# Shaping a minibinder against a Macrococcus canis capsid protein

The surface this minibinder covers, on a putative minor capsid protein from Macrococcus canis, combines a proline and a phenylalanine near the N-terminus, strands bearing aromatic and charged side chains, and a neighboring loop. The 71-residue binder meets it mainly with two helices.

Target sequence: MTQLPLSFLIHEMEYHEFYGSDSWDTDLYRDPVTVKNIRFDETTVYSKDLTERKIVANGVVFVDGFHSTPILDYKEESKVYINGKKYIIVKVIPCYQPQSNTIHHYELEVV

Starting binder: RNLSDYVREVAPTMIRMFAAIGGNDPSEEGIQAFRDFVELFLPEMAPDLSDDELAEVLDRIVEVYREYVSQ

Predicted structure:
């Protein structure tokens, strides 16, 4: 299979790529990009610490390498807006096509 | 086309998609919910499979999930 199902990818997000911080400790973001055909679900993601479970994310975004447009390389600390609510990307998980360096999809863990 | 390759390719992604929408119940009710979820999306992920092939792949994906939640 080369794609996530389009019928699953029913949301949009505004992606603001984190660029760094200025001398006043203000976070800098590039101009927003609307990414269409993504899937967002609020879900609790826990750490794998066996002695203490901590919430490490509050949602996951699926971005398909074919259906989701435009095609971007995602960066941690970037912000996204989904239905007017702000989230911060805390982990970018690239999932590759079998036997390939080609992206199948991304899973973005957000808070 | 090898149906085992379809199962190997699709099952982990289906499991993660289902987990993202809150699917984690290891009971028979939870497994049925996963089956219903896969029935909804599998035809689009594997459009070149016949109905009989889809039914076989569905059953096998559900068995992968059953093993996954039993751990």
């Amino acid at each position: 299979m080369t794609q996530l199902p389009l019928s699953f990818l029913i949301h949009e997000m505004e992606y603001h790529e984190f660029y760094g911080s200025d001398s006043w400790d203000t976070d800098l973001y590039r101009d927003p990009v609307t990414v269409k055909n993504i899937r967002f679900d609020e879900t609790t993601v826990y750490s794998k610490d066996l002695t203490e479970r901590k919430i490490v994310a509050n949602g996951v975004v699926f971005v398909d390498g074919f259906h989701s447009t435009p095609i971007l390389d995602y960066k941690e600390e970037s912000k996204v807006y989904i239905n007017g609510k702000k989230y911060i990307i805390v982990k970018v998980i690239p999932c590759y096509q079998p036997q390939s360096n080609t992206i199948h999809h991304y899973e973005l863990e957000v808070v | 086309r090898n149906l085992s390759d379809y199962v190997r390719e699709v099952a982990p992604t289906m499991i993660r998609m289902f987990a993202a929408i809150g699917g984690n119940d290891p009971s028979e009710e939870g497994i049925q919910a996963f089956r219903d979820f896969v029935e909804l999306f599998l035809p689009e992920m594997a459009p070149d499979l016949s109905d009989d092939e889809l039914a076989e792949v569905l059953d096998r994906i559900v068995e992968v999930y059953r093993e996954y939640v039993s751990q």

Every structure and binding effect described here is predicted by computation rather than measured. Each mutant is made from, and compared with, the best design so far: the incumbent.

## E9D+E44Y

What happens when binder Glu9, on helix 1 against target Pro98, shortens while Glu44, on helix 2, turns aromatic? Glu44 touches target Pro5 and hydrogen-bonds to Leu6 and Ser7. The mutant ranks far worse and has no reliable pose. Losing those bonds may contribute.

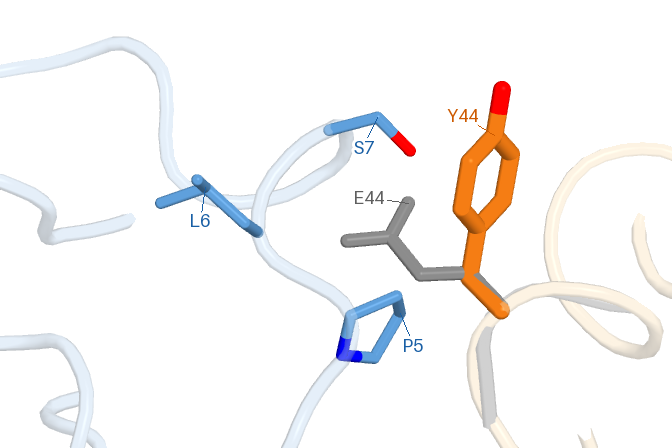
E44Y overlaid on the earlier pose near target Pro5, Leu6 and Ser7, with the old side chain gray, the new orange and target residues blue. These views use one predicted model apiece and draw its polar contacts as dashes; some don't hold up in repeat predictions, and the text doesn't count them.

## F41L+E44Y

How does the same replacement fare alongside leucine at binder Phe41, which rests on target Pro5, Ser7 and Phe8? Computed binding drops sharply, and placement is again uncertain. The shared tyrosine is a suspect, though not isolated.

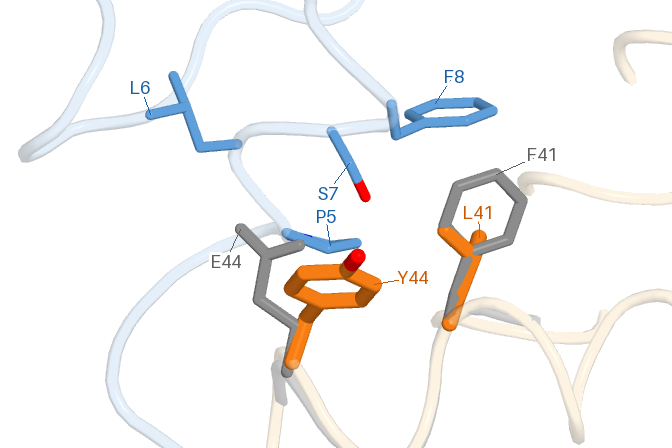
F41L+E44Y overlaid on the earlier pose near target Pro5, Leu6, Ser7 and Phe8.

## F41Y+P47D

What if binder Phe41 gains a hydroxyl at that patch, while Pro47, a loop residue without lasting target contact, becomes aspartate? This mutant ranks better and becomes the incumbent. Tyr41 keeps the same partners and Asp47 finds none, so the contacts leave the gain unexplained.

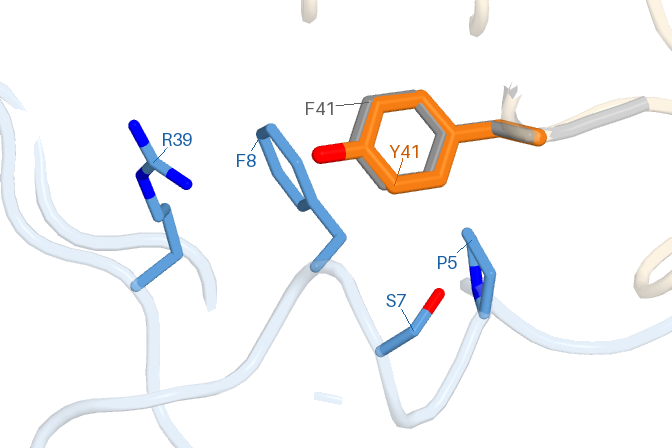
F41Y beside target Pro5, Ser7, Phe8 and Arg39.

## R16P+Y41F

Binder Arg16 forms a salt bridge from helix 1 to target Glu107. What follows from putting proline there and reverting Tyr41? The pair is predicted to destabilize the complex. Phe41 retains the tyrosine's contacts, but Pro16 only grazes target Phe62 and Glu107. The lost bridge and proline's tendency to distort helices are plausible causes, though the reversion may contribute.

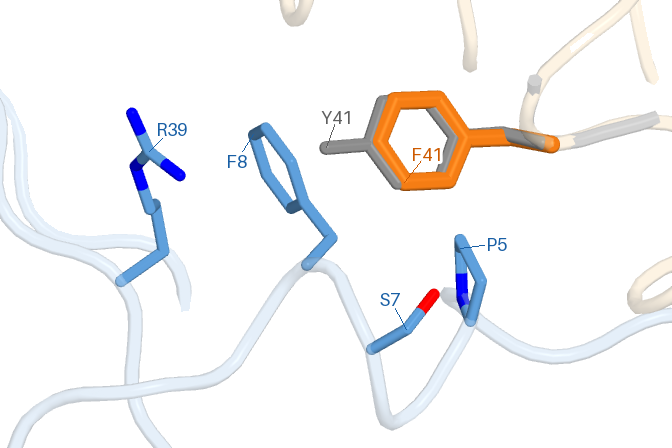
Y41F beside target Pro5, Ser7, Phe8 and Arg39.

## E44D

Does length matter at binder Glu44, which hydrogen-bonds to the backbone of target Leu6 and Ser7? With aspartate, computed binding goes down. Asp44 keeps target Pro5 and the Ser7 side chain but loses those backbone bonds, probably through shorter reach. New contacts with target Met1 and Thr2 apparently do not compensate in this pose.

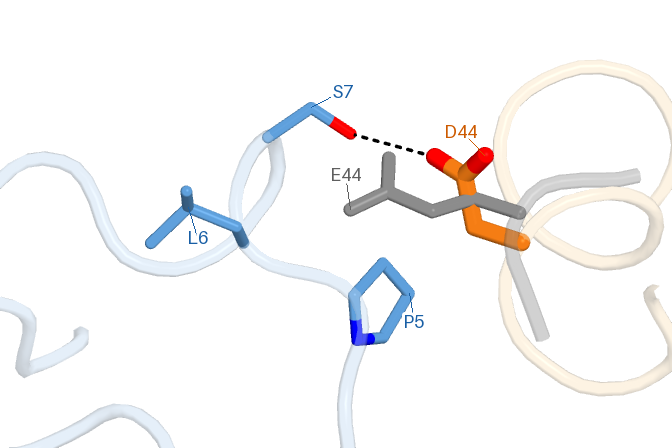
E44D beside target Pro5, Leu6 and Ser7.

## Y41V+M45N

Binder Tyr41 and Met45 both lean on target Pro5 from helix 2. How do valine and asparagine compare? They rank far worse, with no dependable pose. Polar asparagine may be a poor substitute for methionine's packing, and branched valine is unfavorable in helices.

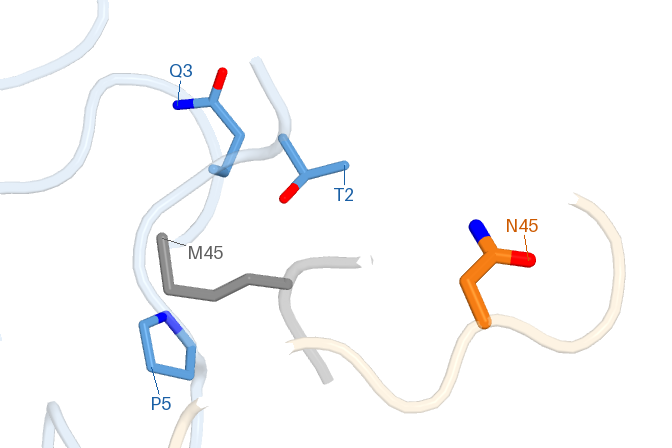
M45N overlaid on the earlier pose near target Thr2, Gln3 and Pro5.

## F37H

What does histidine do in place of binder Phe37, a helix 2 partner of target Phe8? It lowers computed binding. His37 makes no persistent contact, suggesting that Phe8 prefers a larger, less polar ring here.

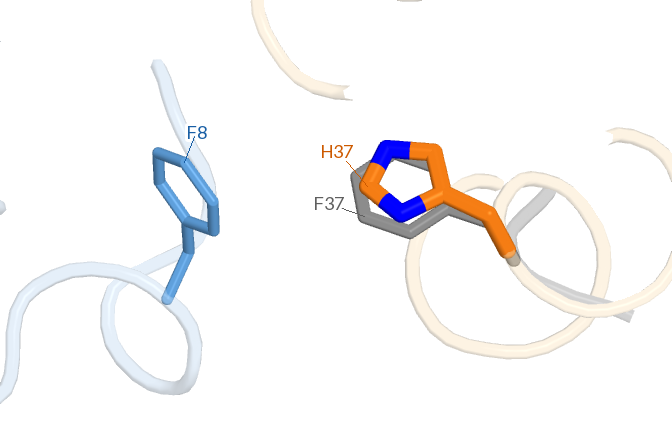
F37H beside target Phe8.

## F37L+E44Y

What about leucine for binder Phe37, facing target Phe8, with tyrosine for the hydrogen-bonding Glu44? The mutant ranks far worse and cannot be placed reliably. E44Y has now fared badly with three different companions, which implicates the bulky ring without proving it responsible.

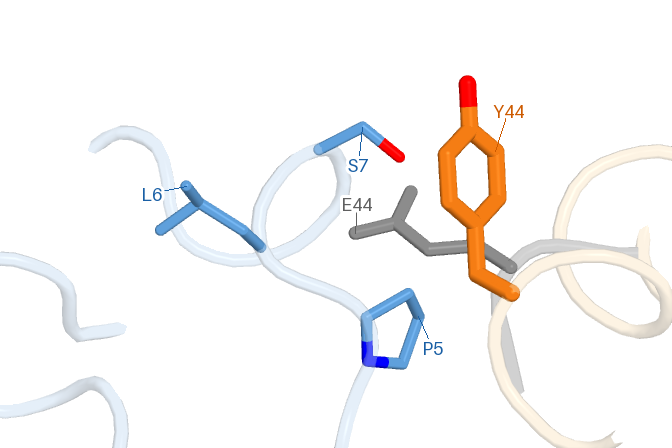
E44Y overlaid on the earlier pose near target Pro5, Leu6 and Ser7.

## E9R+M17A

On helix 1, binder Glu9 touches target Pro98, and Met17 nestles among target Pro5, Phe8 and Phe62. What comes of reversing the former's charge and trimming the latter? Predicted binding falls steeply, leaving no trustworthy pose. Alanine probably leaves the hydrophobic patch uncovered, although the arginine could also matter.

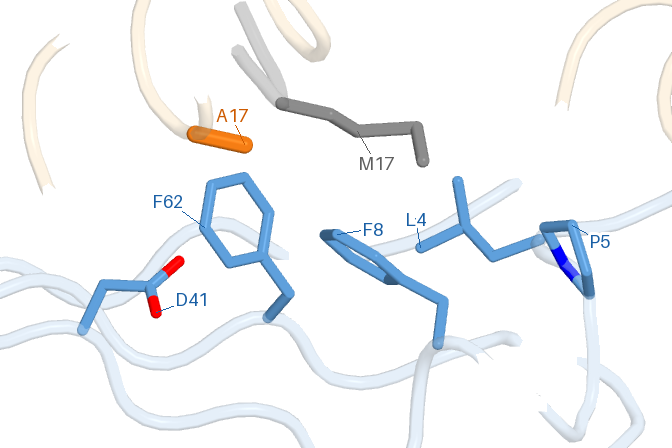
M17A among target Leu4, Pro5, Phe8, Asp41 and Phe62.

## D5N+E9L+A20G

Binder Asp5 has no lasting contact, Glu9 meets target Pro98, and Ala20 meets target Phe62. How does helix 1 respond to replacing all three? The combination is predicted to stabilize the complex and is carried forward.

The pose shifts. Asn5 hydrogen-bonds to the backbone of target Pro98, Leu9 lies against target His104, and Gly20 skims target Asp41. Binder Tyr6 picks up target Pro98 and Gln99, while binder Phe37 leaves target Phe8 and Glu44 loses its bond to the target's Ser7 backbone. A better hold on the Pro98 loop may outweigh the losses, but no single replacement can claim the credit.

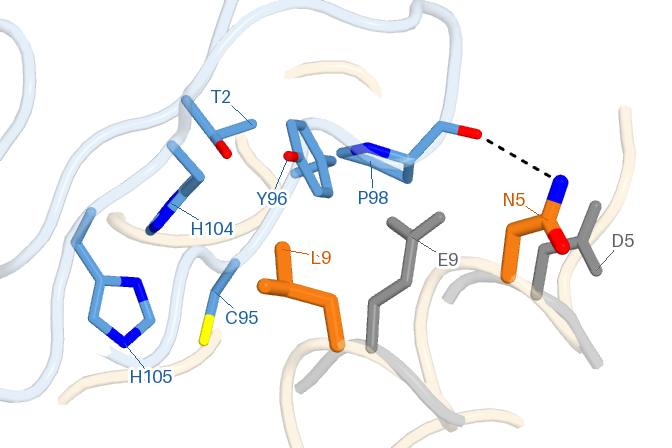
D5N+E9L near target Pro98, His104 and His105, with the old binder overlaid on the new pose.

## Y6Q+A19I

Also on helix 1, binder Tyr6 holds target Pro98 and Gln99, while Ala19 brushes target Thr43. What do glutamine and isoleucine bring? The mutant ranks worse. Gln6 bonds to the backbone of target Met1 instead, Ile19 remains peripheral, and binder Asn5 loses its hydrogen bond. The ring may help anchor this end of the helix.

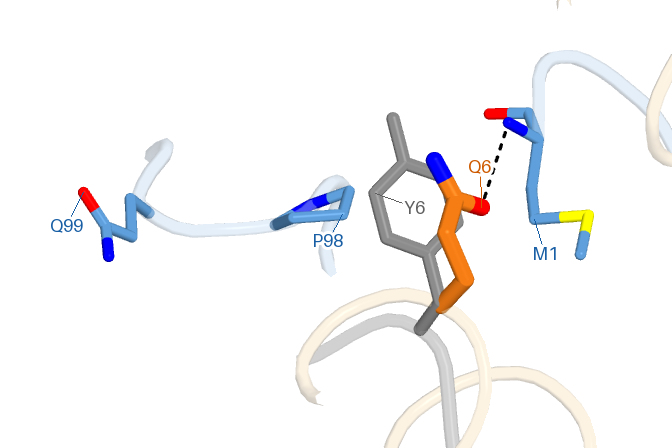
Y6Q beside target Met1, Pro98 and Gln99.

## N5F+T13M+G20T

What if helix 1 gains bulk at binder Asn5, Thr13 and Gly20, next to target Pro98, His105 and Asp41, respectively? Computed binding goes far down, and no convincing pose emerges. Phenylalanine cannot supply asparagine's side-chain hydrogen bond, and crowding is possible.

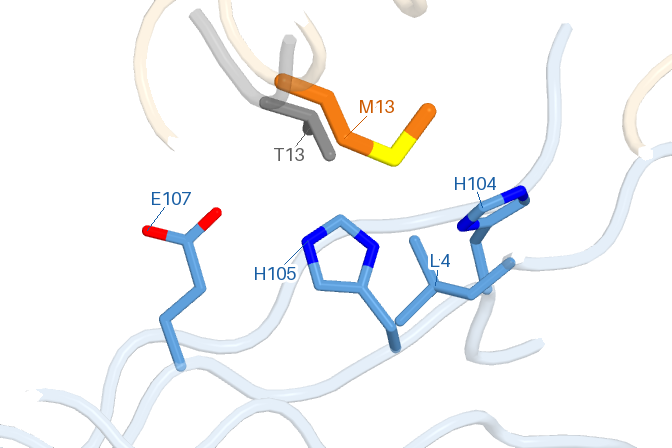
T13M beside target Leu4, His104, His105 and Glu107.

## M17L+G20D+I21Y

Binder Met17 covers target Phe8 and Phe62, while Gly20 and Ile21 lightly touch target Asp41 and Arg39. How does rebuilding this stretch turn out? It ranks far worse. Leu17 keeps both aromatic partners, and Tyr21 makes only glancing contact. Asp20 forms a salt bridge with target Arg39 but sits close to target Asp41, so repulsion may be part of the cost.

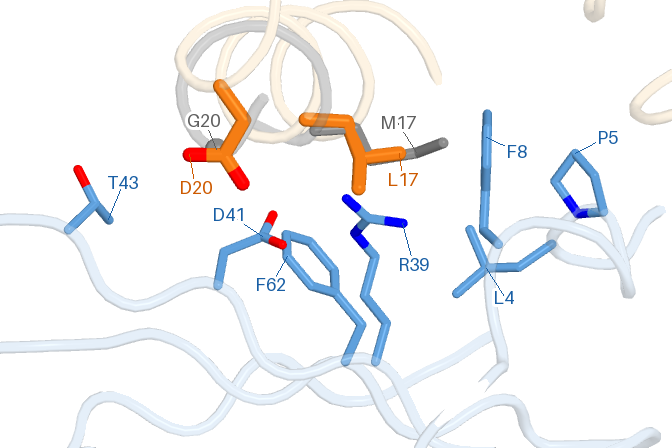
M17L+G20D among target Phe8, Arg39, Asp41 and Phe62.

## E44D in the shifted pose

Binder Glu44 now simply rests on target Pro5. What does shortening it do here? Computed binding goes up, giving a new incumbent. Asp44 grazes target Gln3, while helix 1 gains contacts with target Tyr46 and Leu50. With its hydrogen bonds already gone, glutamate's extra reach presumably has little left to offer.

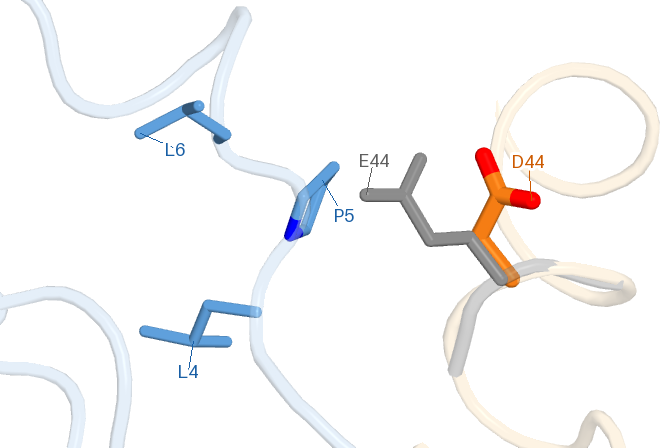
E44D beside target Leu4, Pro5 and Leu6.

## Y41A+D47N

Binder Tyr41 sits against target Pro5, and loop residue Asp47 just reaches target Met1. What happens with alanine and asparagine? The mutant ranks better, and both replacements stay. Ala41 contacts target Pro5 and Phe8, while Asn47 bonds to the backbone of target Met1 and touches Thr2. Helix 1 trades its newest contacts for ones with target Arg39, Val60 and His105. Closer seating of helix 2, the new loop bond, or both could explain the gain.

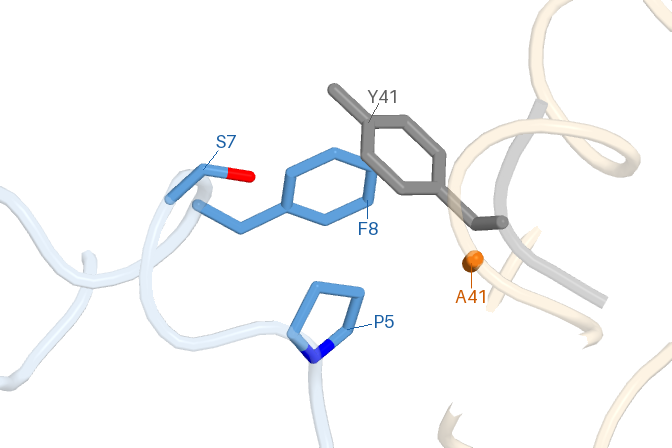
Y41A beside target Pro5, Ser7 and Phe8.

## R1E+A41E

How does glutamate suit the binder's terminal Arg1, against target Gln99, and Ala41, against target Pro5 and Phe8? The pair is predicted to destabilize the complex greatly. Glu1 has no steady partner, Glu41 keeps only Pro5, and binder Phe37 loses a regained contact with Phe8. A charge likely fits poorly on that nonpolar patch.

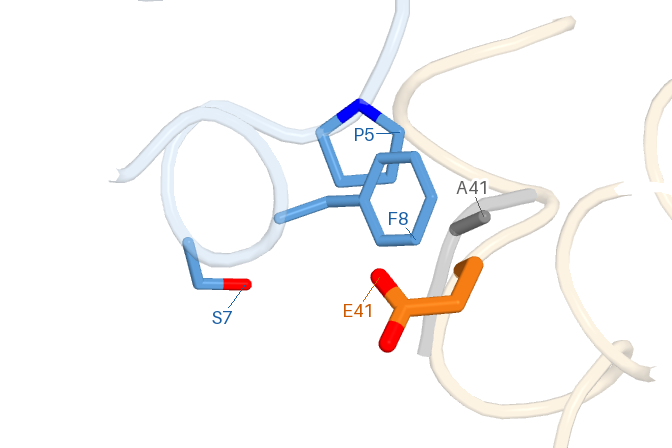
A41E beside target Pro5, Ser7 and Phe8.

## M17A+L40F

Binder Met17 touches target Phe8, Arg39 and Phe62, and Leu40 reaches Phe8 from helix 2. What if the first shrinks and the second grows? This mutant ranks far worse, with no credible pose. As with the earlier M17A, lost hydrophobic packing is a reasonable guess, but the companion replacement clouds the attribution.

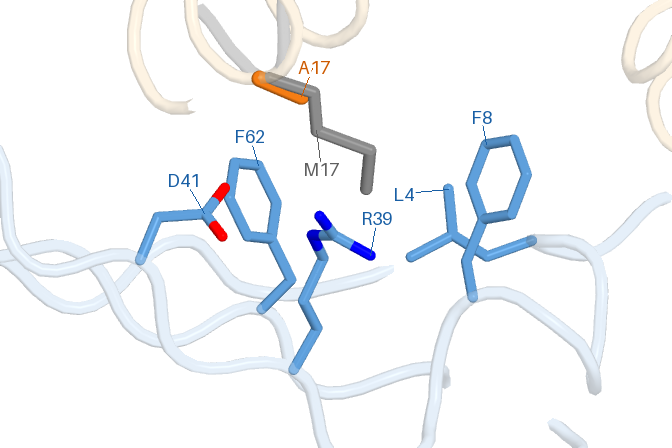
M17A overlaid on the earlier pose near target Phe8, Arg39 and Phe62.

## The best design: D5N+E9L+A20G+F41A+E44D+P47N

The incumbent left by Y41A+D47N ranks far better than the start and has a confidently predicted interface.

Its sequence: RNLSNYVRLVAPTMIRMFAGIGGNDPSEEGIQAFRDFVELALPDMANDLSDDELAEVLDRIVEVYREYVSQ

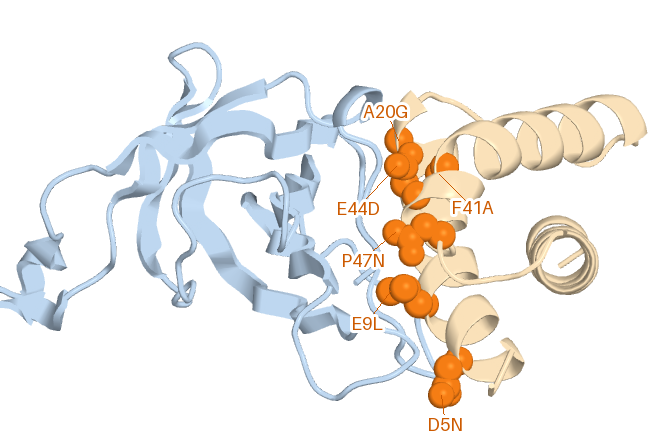
The whole complex, with the target pale blue, the binder pale orange and side chains that differ from the start as orange spheres.

## What this target wants

The predictions favor nonpolar cover for target Pro5, Phe8 and Phe62, supplied by binder Met17, Phe37, Leu40 and Ala41, with Met45 against target Leu4 and His104. Phe37 has the most direct support, while position 41 needs no ring in the final pose.

Along helix 1, they favor an amide at binder position 5 and tyrosine at 6 for the target's Pro98 loop, leucine at 9 against target His104, and a small hydrogen-bonding threonine at 13 for target His105. Binder Arg16 pairs with target Glu107 and Glu109, and position 20 stays tiny. Short polar residues at binder positions 44 and 47 meet the target's N-terminus, though aspartate at 44 is favored only after the pose shifts.

Judging mostly from combined replacements, the changes to avoid in the binder are proline at 16, alanine at 17, histidine at 37, tyrosine at 44, and acidic side chains facing target Asp41 or the patch around Pro5 and Phe8.